Antibody Fv variants against a Streptomyces antibiotic biosynthesis monooxygenase

Target, antibiotic biosynthesis monooxygenase: MPVVVATVRTKPGRREDVLAAFRRHTPAVHAEPGCLLYAVHSGEDRVTVIENWADQASLDAHSAGPALEAIGAEIAEALAAPVDVAVLQPVPAGEPGKDRLPQT

Starting Fv, numbered sequentially along each chain: VH: QVQLVQSGAEVKKPGASVKVSCKASGFTPHSYYINWVRQAPGQGLEWMGEILIFSSAAYYDEKFQGRVTMTRDTSISTAYMELSRLRSDDTAVYYCARKELWYGTGFAYWGQGTTVTVSS VL: DIQMTQSPSFLSASVGDRVTITCRASQSISNYLAWYQQKPEKAPKRLIYKASNLDSGVPSRFSGSGSGTEFTLTISSLQPEDFATYYCQQYLKKPFTFGQGTKLEIK

All structures and effects on binding are computed predictions, not measurements.

1. Incorporating VH Y103R with VL N31P and K50L is predicted to reduce affinity sharply. VH Tyr103 lies against target Leu79, Ala81 and Pro82, while VL Lys50 forms a salt bridge with target Glu77, which VL Asn31 only grazes. The variant cannot be placed reliably, but lost packing and charge pairing are plausible causes.

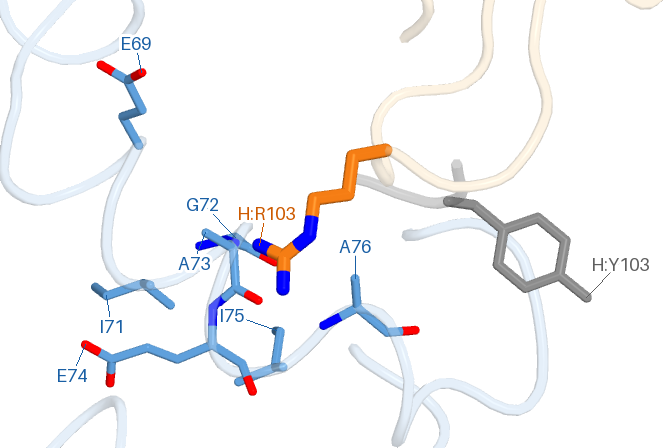
VH Y103R overlaid on the earlier pose near target Gly72, Ile75 and Ala76, with the old side chain gray, the new orange and target residues blue. The close-ups each come from a single predicted structure, whose polar contacts are dashed; the text goes by what most predictions agree on, which may be fewer bonds.

2. The modelled interaction of the VH L52N variant loses strength against the working design, still the starting Fv. VH Leu52 only brushes target Ser63 and the variant's placement is uncertain, so contacts do not explain the loss.

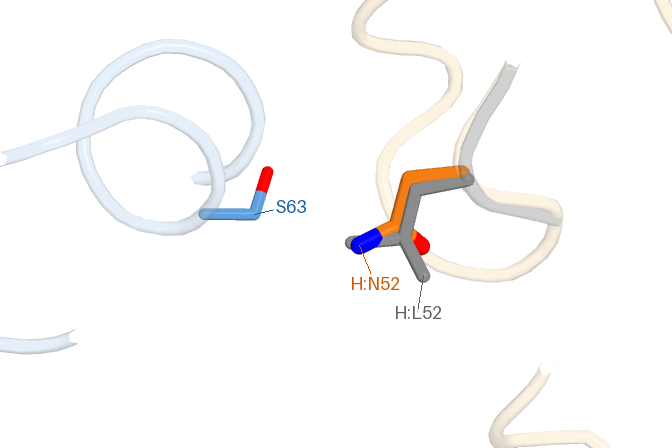
VH L52N overlaid on the earlier pose beside target Ser63.

3. Adding VH H30A, S56Q and W102N should make predicted binding much weaker. Beforehand, VH His30 skims target Pro82 to Val85, the VH Ser56 backbone hydrogen-bonds to target Asp60, and VH Trp102 nestles against target Leu68, Gly72, Ile75 and Val83. No dependable complex emerges. Small, polar asparagine seems ill suited to that hydrophobic patch, although its effect is not isolated.

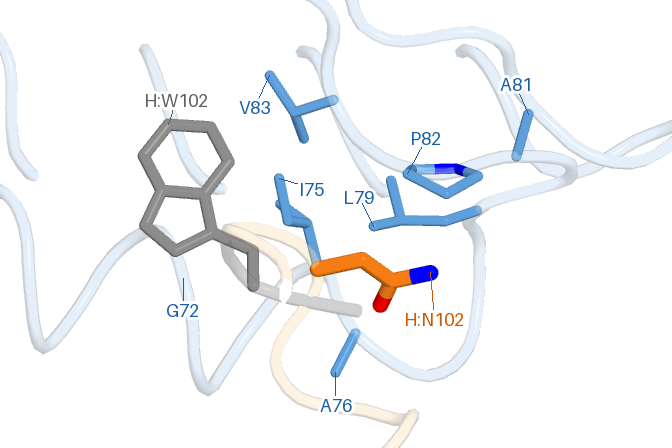
VH W102N with target Gly72, Ile75, Leu79 and Val83.

4. Incorporating VH P29H, H30L and S56H is predicted to boost affinity, and all three enter the working design. VH His29 rests on target Asp84, which proline hardly reached. VH Leu30 replaces glancing contacts with packing on target Val87 and a backbone-to-backbone hydrogen bond to Val85 in the same strand. VH His56 keeps the backbone bond to target Asp60, adds further hydrogen bonding to it, and lies against target Gln56 and Asp60, plausibly because histidine reaches farther than serine. Elsewhere, VH Ser31 gains a hydrogen bond to the target Val83 backbone, while VH Leu101 loses its packing on that residue. No single mutation can be credited.

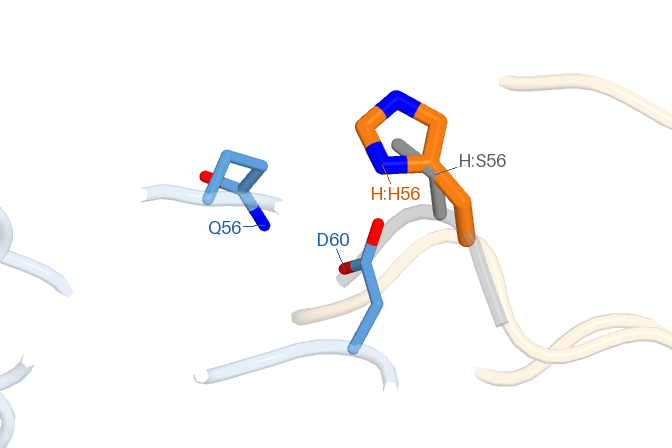
VH S56H with target Gln56 and Asp60.

5. The computed interaction of the VL Y32R variant gains strength over the working design, and the mutation is kept. VL Tyr32 hydrogen-bonds to target Glu77, whereas arginine makes no persistent contact in this model. Contacts thus leave the gain unexplained, though attraction to the acidic glutamate may contribute.

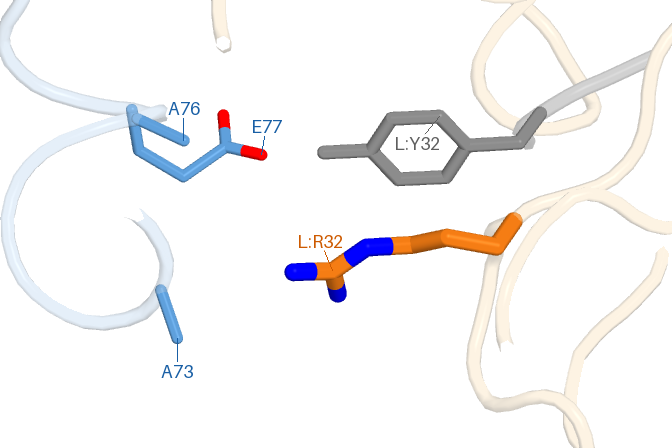
VL Y32R with target Ala73, Ala76 and Glu77.

6. Adding VH S31Y is expected to make binding far weaker. VH Ser31 fits against target Val83 and Val85 and hydrogen-bonds to the former's backbone. The variant has no reliable placement; a bulky ring probably finds no room so near the strand.

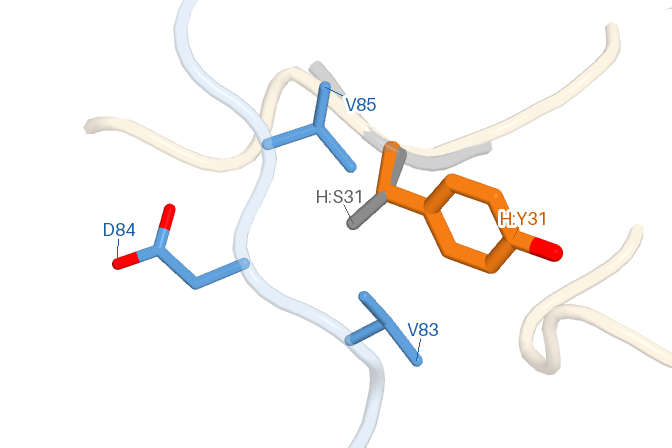
VH S31Y with target Val83, Asp84 and Val85.

7. Incorporating VH H29F, H56K and W102P greatly reduces predicted affinity. The histidines that meet target Asp84, Gln56 and Asp60 go, along with the tryptophan on the hydrophobic patch. New contacts are uncertain, but proline could both uncover that patch and distort CDR-H3.

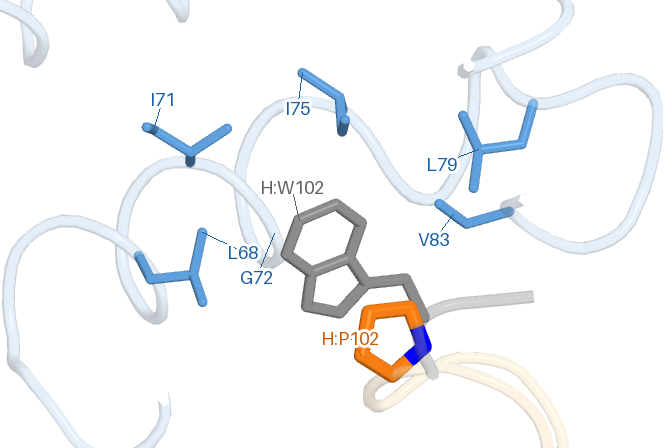
VH W102P overlaid on the earlier pose near target Leu68, Ile75 and Val83.

8. With VH F54V, W102Y and Y103V, the modelled interaction loses much of its strength. VH Phe54 contacts target Ser63, Val85 and Val87, and VH Tyr103 spans the target loop from Leu79 to Pro82. All three side chains shrink, suggesting lost nonpolar coverage, though no trustworthy structure confirms it.

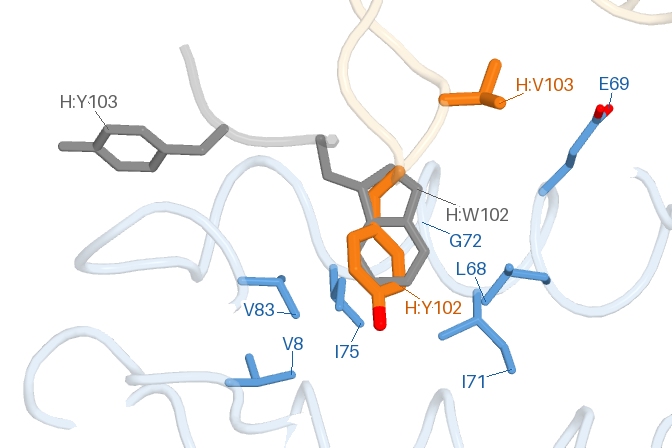
VH W102Y and Y103V with target Leu68, Gly72, Ile75 and Val83.

9. Adding VH L30I, W102Y and Y103F should make predicted binding much weaker, and leaves the arrangement unresolved. VH Leu30 only grazes target Val85 in the current working design. The changes are conservative, but tyrosine may cover the patch around target Ile75 less well than tryptophan, and phenylalanine lacks the hydroxyl of VH Tyr103.

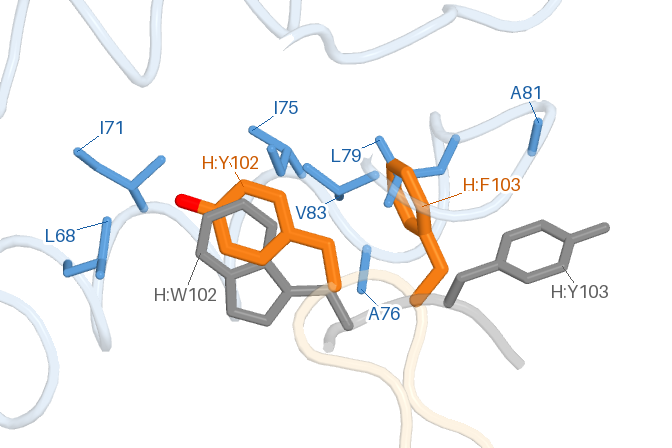
VH W102Y and Y103F overlaid on the earlier pose near target Ile75, Leu79 and Val83.

10. Incorporating VH H29I, S55N and W102F is expected to reduce affinity steeply. VH Ser55 touches target Asp60 and hydrogen-bonds to target Ser63, a fit that longer asparagine may spoil. Without a credible complex, lost packing by VH His29 on target Asp84 or by VH Trp102 is equally possible.

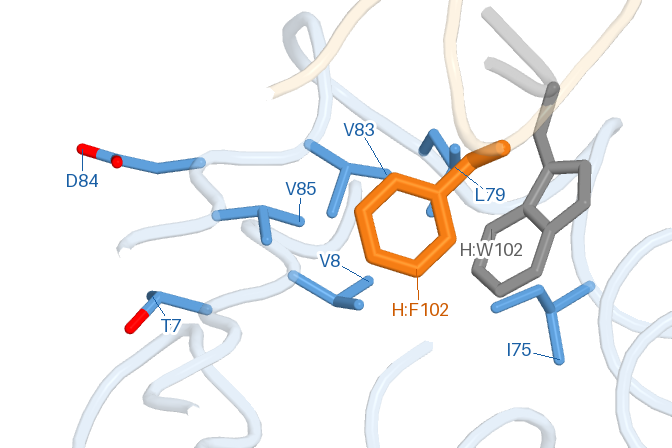
VH W102F overlaid on the earlier pose near target Ile75, Leu79 and Val83.

11. The predicted interaction of the VH S55N, E100V and Y103I variant falls far below that of the working design, with no settled orientation. VH Glu100 scarcely reaches target Pro82, so likelier causes are disturbed hydrogen bonding to target Ser63 or a branched side chain replacing the flat ring on the target loop.

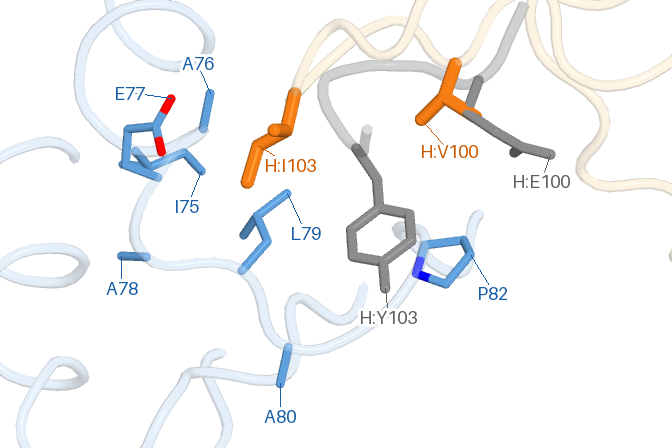
VH Y103I and E100V overlaid on the earlier pose near target Leu79, Ala80 and Pro82.

12. Adding VL N31Q should make predicted binding essentially no different, and the mutation is not kept. VL Asn31 is marginal to target Glu77 and glutamine finds no lasting partner, consistent with a peripheral position.

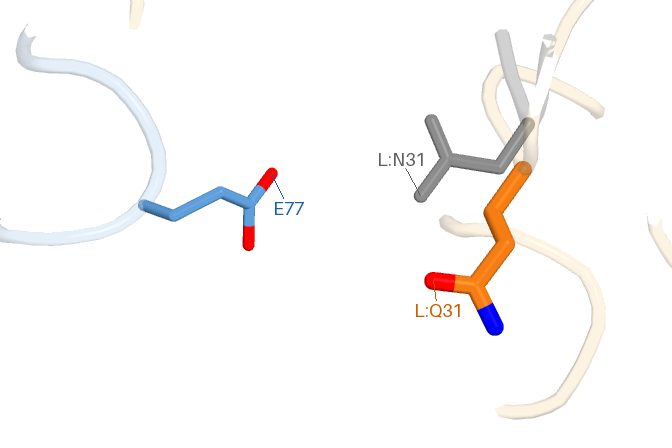
VL N31Q with target Glu77.

13. Incorporating VH F54Y, L101V and Y103K is predicted to reduce affinity severely. VH Leu101 only skims target Val83. The new contacts cannot be assigned, but tyrosine may bring an unfavorable hydroxyl toward target Val85 and Val87, and lysine offers the nonpolar target loop a charge instead of a ring.

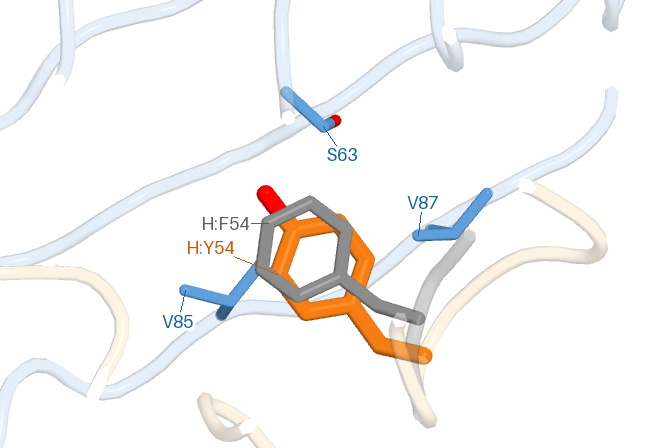
VH F54Y with target Ser63, Val85 and Val87.

14. With VH S31T, F54S and W102F, the computed interaction weakens greatly and its geometry is unclear. Threonine's extra methyl may crowd target Val83 and Val85, while the other mutations remove nonpolar surface that covers target Val87 and Ile75.

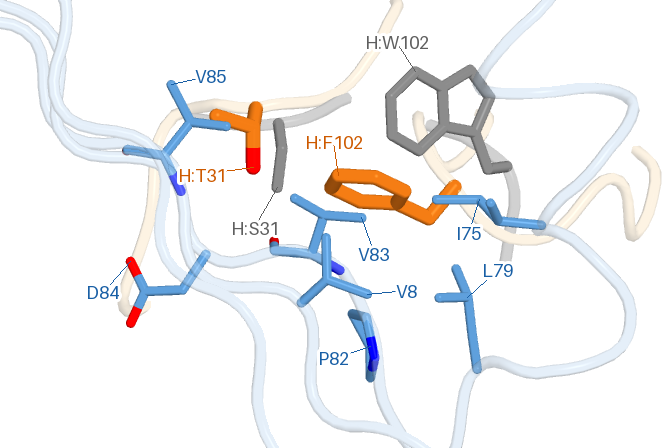
VH W102F and S31T overlaid on the earlier pose near target Ile75, Val83 and Val85.

15. Adding VH L52S, S55R and Y103F is expected to make binding far weaker. In the working design, VH Leu52 now sits against target Ser63, the hydrogen-bond partner of VH Ser55. No convincing complex forms. Lost packing or arginine's bulk at this helix may matter, as may the missing VH Tyr103 hydroxyl.

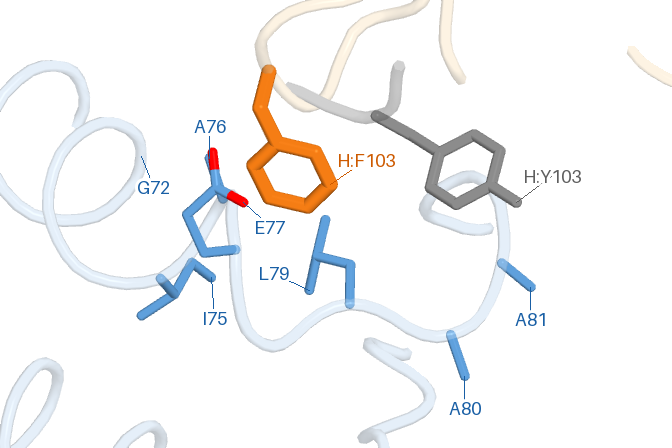
VH Y103F overlaid on the earlier pose near target Leu79, Ala80 and Ala81.

16. Incorporating VH L52H sharply reduces predicted affinity, and the variant cannot be positioned with confidence. Together with round 2, this suggests that aliphatic leucine fits beside target Ser63 better than polar side chains do, even though serine offers a hydrogen bond.

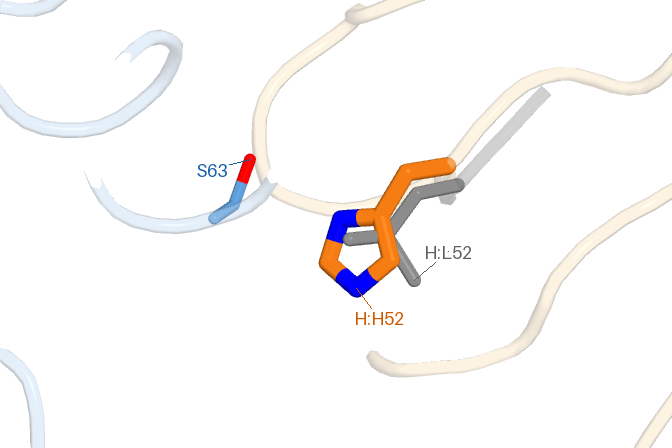
VH L52H overlaid on the earlier pose beside target Ser63.

17. The modelled interaction of the VH S31G variant gains strength over the working design, and the mutation is kept. Glycine gives up serine's hydrogen bond and only brushes target Val83 and Val85. However, VH Leu101 regains packing on target Val83 and VH Trp102 extends to target Leu79, while VL Lys50 comes near the like charge of target Lys11. As round 6 also suggests, space here seems tight, and removing the side chain may let neighboring residues settle closer.

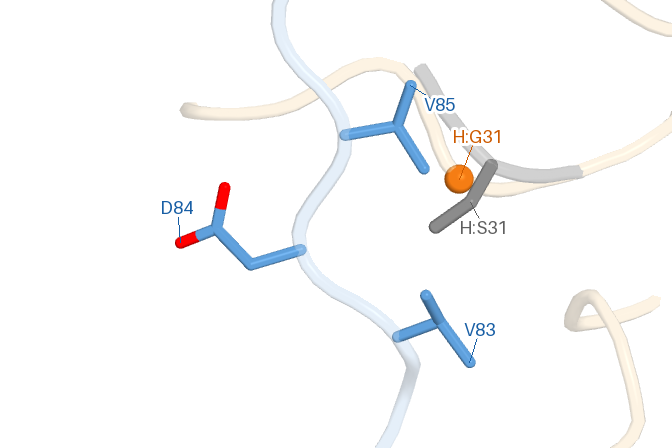
VH S31G with target Val83, Asp84 and Val85.

The best design carries VH P29H, H30L, S31G and S56H with VL Y32R. Its interface is confidently modelled, and its predicted binding is far better than that of the starting Fv.

Final Fv: VH: QVQLVQSGAEVKKPGASVKVSCKASGFTHLGYYINWVRQAPGQGLEWMGEILIFSHAAYYDEKFQGRVTMTRDTSISTAYMELSRLRSDDTAVYYCARKELWYGTGFAYWGQGTTVTVSS VL: DIQMTQSPSFLSASVGDRVTITCRASQSISNRLAWYQQKPEKAPKRLIYKASNLDSGVPSRFSGSGSGTEFTLTISSLQPEDFATYYCQQYLKKPFTFGQGTKLEIK

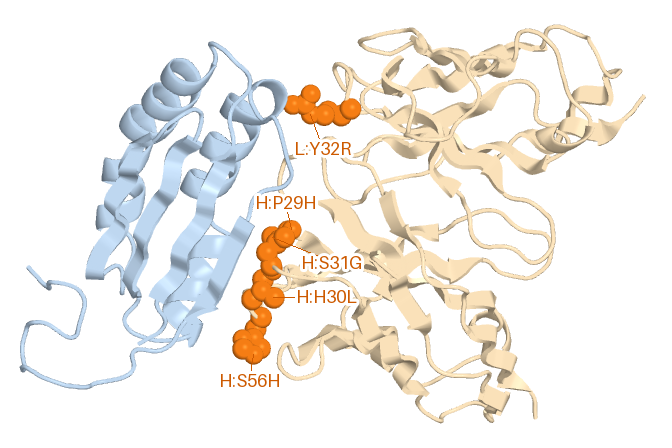
The final complex, with the target pale blue, the binder pale orange and side chains that differ from the start as orange spheres.

The predictions favor large aromatics in CDR-H3: VH Trp102 on target Leu68, Gly72, Ile75, Leu79 and Val83, and VH Tyr103 along target Leu79 to Pro82, flanked by VH Glu100 and Leu101. Every variant replacing either aromatic fares far worse, although always alongside other mutations. Along target Val83 to Val87, they favor hydrogen bonds to the backbone from VH His29 and Leu30, nonpolar packing from VH Leu30 and Phe54, and glycine at VH position 31.

At the helix bearing target Asp60 and Ser63, the models prefer hydrogen-bonding VH Ser55 and His56 beside aliphatic VH Leu52. Target Glu77 suits positive partners, forming salt bridges with VL Arg32 and Lys50 in the final model. The predictions argue against bulk at VH position 31, polar residues at VH position 52 and, less directly, replacement of the interface aromatics.